# Fitting an antibody to a helix-turn-helix surface

A surface rich in polar and charged side chains poses a chemical problem: a binder must displace water from these groups and offer something as good in return. Here that surface belongs to a helix-turn-helix protein from the Rhizobium/Agrobacterium group, and the binder is an antibody Fv with a heavy chain (HC) and a light chain (LC).

Target sequence: MLSFQTLQIITSPSGEEMVVLSKKEFDALAARVEEYDEDADDIAVYDARKAELENQGDAGLMPLEVSQAILKGDSRLRAIRKYRGLSQVDLATASRTAQGHISDIEKSRRSLTDATAERLAAAMDVPAGWLKG

Starting antibody: VH: EVQLQESGPSLVKPSQTLSLTCSVTGDSITSNAWSWIRKFPGNKLEYMGYINSSGGALYHPSLKSRISITRDTSKNQYYLQLNSVTTEDTATYYCARNDGLYWGQGTSVTVSS VL: DIVLTQSPATLSVTPGDSVSLSCRASQSVEEVLHWYQQKSHESPRLLIKYASDLMSGIPSRFSGSGSGTDFTLSINSVETEDFGMYFCQQGLFFPTTFGGGTKLEIK

Structure prediction before any mutation:
């Protein structure tokens, strides 16, 4: 629940009500709105992932366990990593990839380049095509 | 608001163990990865290692024989232990969330006889 | 380990000048290059992630560019609060590494 300590309502000459907030409170609201948009993005991500798997025609090439984890919301990297029984630390060690970047990819904050996909796939002993989709 | 605070000694003798604590408020240490970084005289930064949300740790290869990063989830704290220190370990030590967004204020540690 | 070479080591400028700081990596780090500011007696402050993504709350006079091995941090019209150290960090390979820094100082 948002609470505003400095909330003021002013009325324009045309009768429109406007709100005056402190910058601190506005920044906090903006951050919560960004978090809310991420929740809406989760629903859109599910629909997009389902459509992508169907359109690529390679769902039968990945193990069912991996495809199901992707449909339930895991990124491709997270689903494959878990399928191989690797922790993020195990993958970071095997691939020499920094944990922060692995985390950003798994949380869908960054896309995966072909070069990094090949390195991660080799570390997990899977075809790079599972990551490149 | 996420806040990190380093604590520990400011002076350690050579061959002893440096032990530092990072106290975290505003975030759970099990929700993120947490790192130790140090800045040497001359402004050179070194990433020492991190502890993952699951409790696994990974260390800079040059330190892995003498470093340990651990945590106590009930206290929401994580720790640096650096064994067998020399004067070359004199630095300002920072704890930080591993995404780089939140840092402690730093604690200056001198290794001297 | 990936070596990041920052140049110049020191920039002496007058407020209002526009400047560019260089970071060169010993091998490609793709776009996974981050920029920090550190003022005297303060902790590092993340300015830019992934070469060009400006962090929330950072003034728009800061911008970043580059990919692969060559990266630039630009400050358009330097202000007095901008003086201090600037570090680049590659975040692709473990161990993550920092550049040696550029000191931005008043002329």

All structures and substitution effects come from a computer model's assessment of the interface, and none is measured. Numbering runs sequentially along each chain, without an antibody numbering scheme. Each variant is made from, and compared with, the parent sequence, meaning the best design so far.

## The light-chain loops

Q: LC F93, in CDR-L3, rests against target R119. What follows from F to L at position 93?

A: The substitution is predicted to be neutral, and the parent sequence stays. L93 only grazes target R96, T97, A98 and R119, which suggests that close aromatic packing here is dispensable.

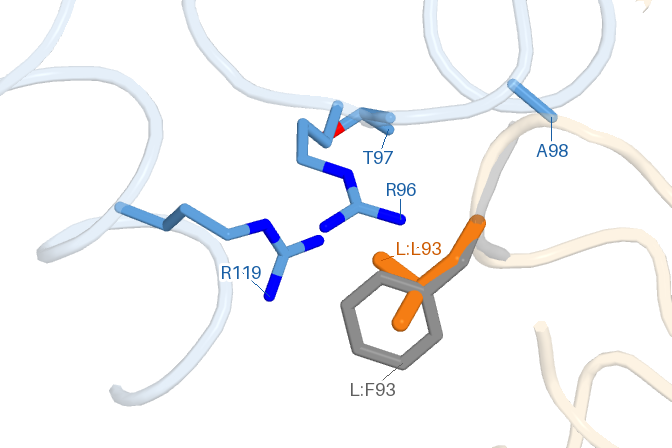
LC F to L at position 93 near target R96, T97, A98 and R119, with the old side chain gray, the new one orange and the target blue. These views use one predicted model apiece and draw its polar contacts as dashes; the text follows the consensus of the predictions, so the two can differ.

Q: A variant combines HC A to P at position 33, LC Y to P at position 50 and LC F to H at position 93. HC A33 grazes target Q99, and LC F93 lies against R119. LC Y50, in CDR-L2, hydrogen-bonds to target H101 and D104 and packs against both and R110. How does the complex respond?

A: It is predicted to be strongly destabilized, and the variant is dropped. The model finds no reliable binding arrangement. Proline lacks tyrosine's aromatic ring and hydroxyl and may distort either loop, but the three effects cannot be separated.

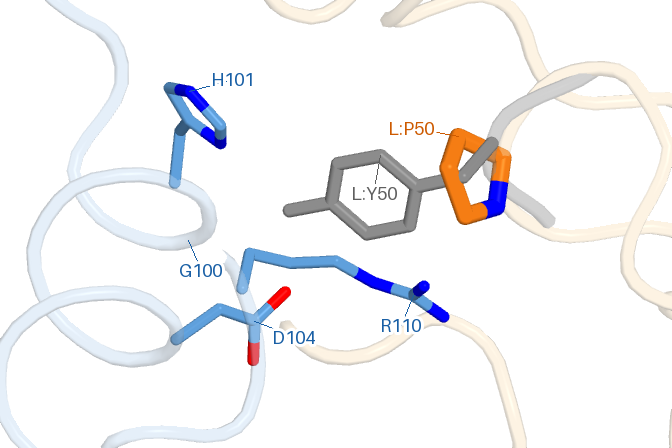
LC Y to P at position 50, overlaid on the parent pose, with target G100, H101, D104 and R110.

Q: LC G91, in CDR-L3, lightly touches target A98 and H101. What does G to Y at position 91 do?

A: The predicted effect is strongly negative, so glycine remains. No dependable pose emerges. A rigid ring may fit poorly here, though the contacts do not establish a cause.

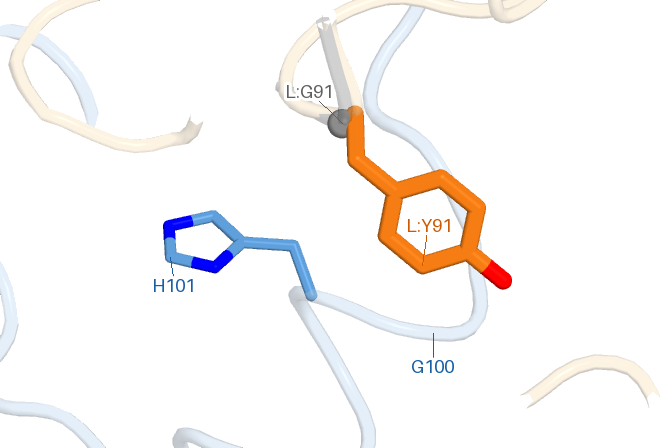
LC G to Y at position 91 beside target G100 and H101.

Q: Consider LC E to L at position 30, G to A at position 91 and L to I at position 92. E30, in CDR-L1, hydrogen-bonds to target T113 and T116, while G91 skims A98 and H101. L92 packs against H101 and shares a backbone hydrogen bond with A98. What is the combined effect?

A: The set is predicted to be very damaging and is discarded. Its placement on the target is uncertain. Leucine cannot accept hydrogen bonds from the threonine hydroxyls, and the other substitutions might shift the CDR-L3 backbone.

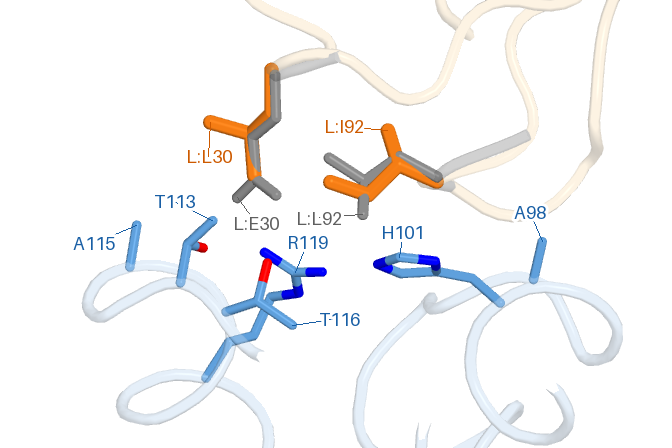
LC L to I at position 92 and E to L at position 30, overlaid on the parent pose, with target A98, H101, T113, A115, T116 and R119.

## Across both chains, from V89 to R119

Q: HC A33 grazes target Q99, HC Y50 in CDR-H2 packs against it, and LC E31 brushes T113. What comes of HC A to R at position 33, HC Y to P at position 50 and LC E to K at position 31?

A: This variant is predicted to bind far more weakly, leaving the parent sequence in place. It cannot be positioned with confidence. Added positive charge near a site bearing arginines, or backbone strain from proline, could be responsible.

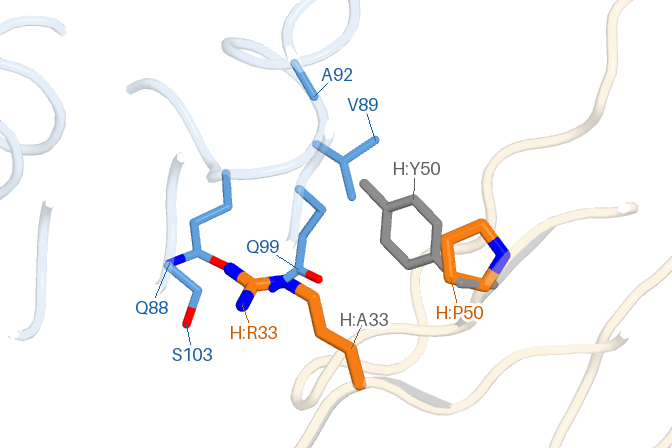
HC A to R at position 33 and Y to P at position 50, overlaid on the parent pose, with target Q88, V89, A92, Q99 and S103.

Q: Take HC N to T at position 52, HC L to T at position 58 and LC Y to L at position 50. HC N52 skims target Q88 and V89, HC L58 packs against V89, and LC Y50 engages H101, D104 and R110. How does this variant fare?

A: It is predicted to be highly deleterious and is not kept. HC T52 now packs against V89, but HC T58 hardly reaches it. LC L50 retains only the packing on R110. The lost hydrogen bonds to H101 and D104 are a likely cost, perhaps compounded by the smaller residue at HC 58.

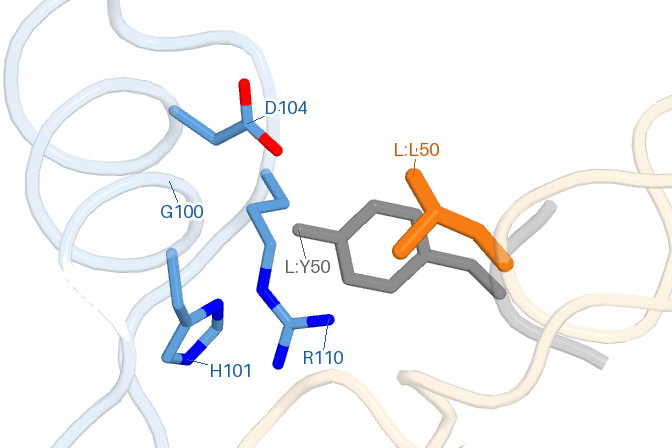
LC Y to L at position 50 with target G100, H101, D104 and R110.

Q: HC Y50 meets target Q99, LC Y50 spans H101, D104 and R110, and LC F93 meets R119. What happens with HC Y to M at position 50, LC Y to D at position 50 and LC F to N at position 93?

A: A large destabilization is predicted, and the parent sequence stands. There is no trustworthy pose to inspect. Aspartate at LC 50 would put negative charge near target D104, a plausible penalty that this combination does not isolate.

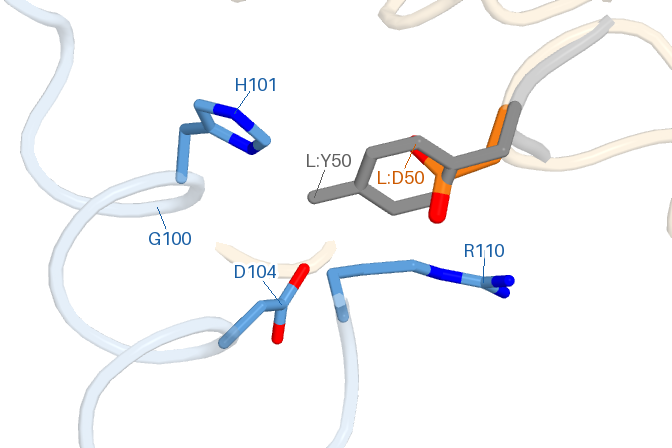
LC Y to D at position 50, overlaid on the parent pose, with target G100, H101, D104 and R110.

Q: LC F93 lies against the positively charged target R119. What is the effect of F to D at position 93 alone?

A: The variant is predicted to bind more weakly, so phenylalanine stays. D93 does form a salt bridge with R119, but neighboring LC L92 loses its packing against H101. The ion pair apparently fails to repay that loss and the cost of removing water from the charges.

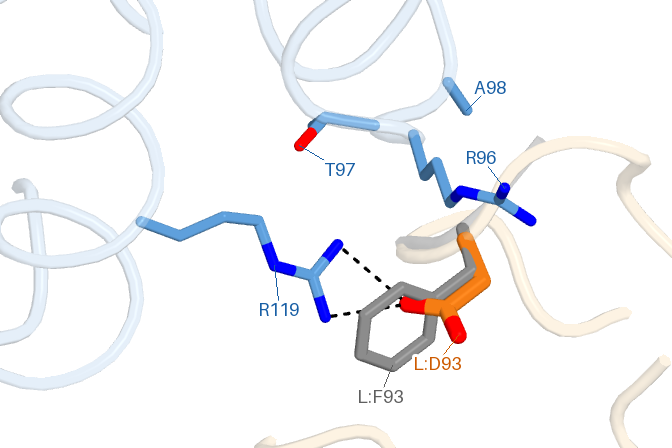
LC F to D at position 93 with target R96, T97, A98 and R119.

## Around target Q99 and H101

Q: HC N98, in CDR-H3, hydrogen-bonds to target Q99. What results from N to D at position 98?

A: The substitution is predicted to be beneficial, and this variant becomes the parent sequence. D98 gives up the hydrogen bond and only brushes Q99, so direct contacts do not explain the gain. Longer-range electrostatics or a change in loop shape might.

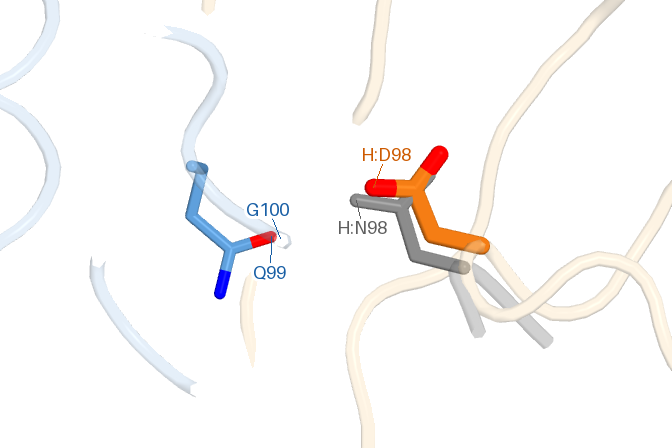
HC N to D at position 98 beside target Q99 and G100.

Q: LC E30 bonds to target T113 and T116, LC Y50 bonds to H101 and D104, and LC F93 packs against R119. What about LC E to Y at position 30, Y to H at position 50 and F to Q at position 93 together?

A: The predicted effect is severely negative, and none is carried forward. The model cannot settle on a pose. The replacements can all form hydrogen bonds, but their different lengths and shapes probably miss the original partners.

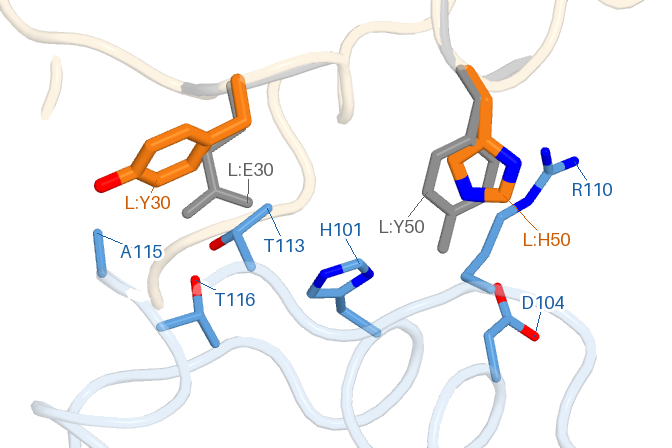
LC E to Y at position 30 and Y to H at position 50, overlaid on the parent pose, with target H101, D104, R110, T113, A115 and T116.

Q: HC N32 has no steady target contact, HC G56 grazes target V89, and LC V32 packs against H101. How do HC N to D at position 32, HC G to D at position 56 and LC V to A at position 32 act together?

A: They are predicted to stabilize the complex, and all three enter the parent sequence. HC D56 packs against V89, HC D32 still lacks a steady contact, and LC A32 only skims H101. New packing or added negative charge may help, but no single substitution can take the credit.

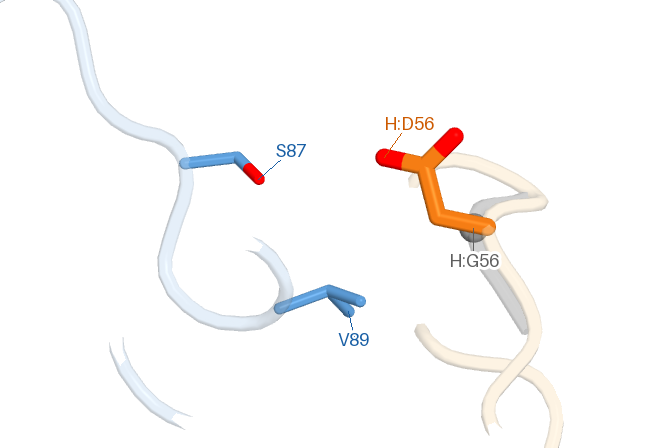
HC G to D at position 56 near target S87 and V89.

## CDR-H2 and CDR-L3

Q: HC D56 now rests against target V89. What does D to S at position 56 change?

A: Serine is predicted to be tolerated, with little difference, and the parent sequence keeps aspartate. S56 also packs against V89, so charge at this position seems unnecessary.

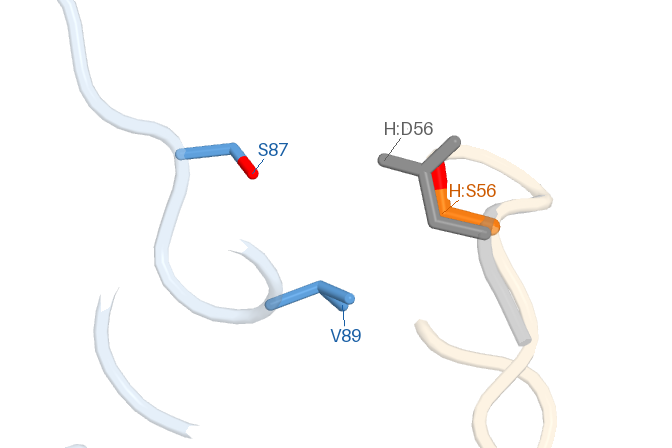
HC D to S at position 56 near target S87 and V89.

Q: In the current parent sequence, HC Y50 packs against target V89 and Q99, LC G91 grazes A98 and H101, and LC F93 meets R119. What follows from HC Y to E at position 50, LC G to R at position 91 and LC F to M at position 93?

A: The combination is predicted to be neutral and is not adopted. HC E50 packs only against Q99, while LC R91 brushes A98, G100 and H101. LC M93 packs against R96 and R119, and LC F94 gains packing on R96 and T97. Gains may offset losses. Since arginine fits in this setting, size alone seems not to explain the earlier result with tyrosine at LC 91.

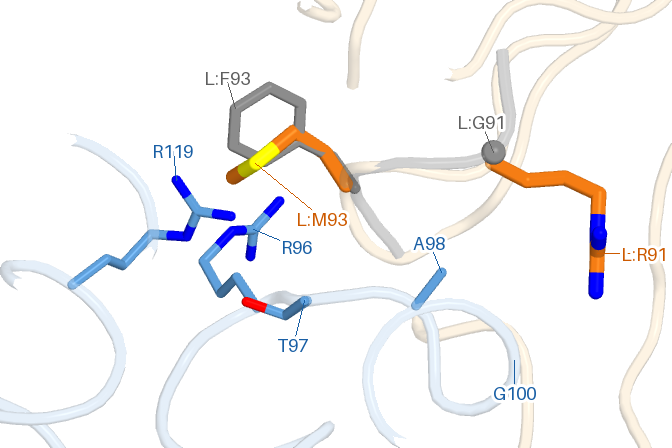
LC F to M at position 93 and G to R at position 91 with target R96, T97, A98, G100 and R119.

Q: HC Y50 contacts target V89 and Q99, HC S54 has no steady contact, and HC D56 packs against V89. What is the outcome of HC Y to M at position 50, S to E at position 54 and D to G at position 56?

A: This variant is predicted to bind more tightly and becomes the parent sequence. M50 packs against Q99, E54 has no steady partner, and G56 only grazes V89. HC N52 loses packing it had acquired on V89, while LC F94 gains packing on R96. The antibody may settle toward the R96 loop, though individual contributions are unresolved. HC M50 also appeared in a strongly destabilized variant, where the accompanying LC substitutions now look the likelier cause.

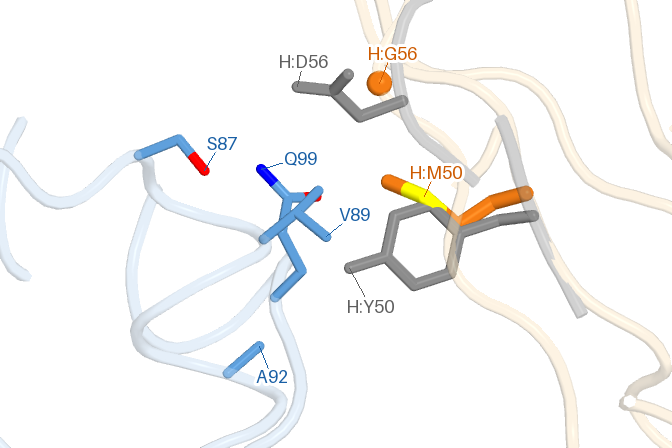
HC Y to M at position 50 and D to G at position 56 with target S87, V89, A92 and Q99.

## The whole interface

That last variant is the best overall, with a confidently modelled interface and much tighter predicted binding than the starting antibody. It carries HC D32, M50, E54 and D98 and LC A32, while HC 56 is glycine again.

Final antibody: VH: EVQLQESGPSLVKPSQTLSLTCSVTGDSITSDAWSWIRKFPGNKLEYMGMINSEGGALYHPSLKSRISITRDTSKNQYYLQLNSVTTEDTATYYCARDDGLYWGQGTSVTVSS VL: DIVLTQSPATLSVTPGDSVSLSCRASQSVEEALHWYQQKSHESPRLLIKYASDLMSGIPSRFSGSGSGTDFTLSINSVETEDFGMYFCQQGLFFPTTFGGGTKLEIK

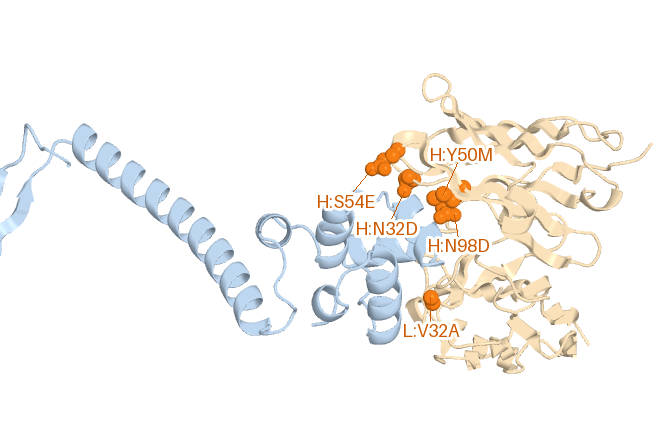
The final complex, with the target pale blue, the antibody pale orange and side chains that differ from the start as orange spheres.

The predictions favor preserving the LC's polar contacts: tyrosine at 50 for target H101, D104 and R110, glutamate at 30 for T113 and T116, and aspartate at 53 for a salt bridge with R110. Every variant replacing LC Y50 or E30 is predicted to bind far more weakly, although each also carries other substitutions, and D53 is never varied.

In CDR-L3, LC L92 and F94 hold backbone hydrogen bonds to target A98 and R96, with their nonpolar side chains against H101 and the R96–T97 loop. LC 93 suits a hydrophobic residue such as phenylalanine or leucine. On the HC, the favored design places leucine at 58 against target V89 and methionine at 50 against Q99. Each improvement includes a new acidic HC residue, yet none of these forms a salt bridge with the target, so a preference for negative charge there remains an inference.

The predictions argue against aspartate at LC 93, tyrosine at LC 91 and, less directly, prolines in the contact loops.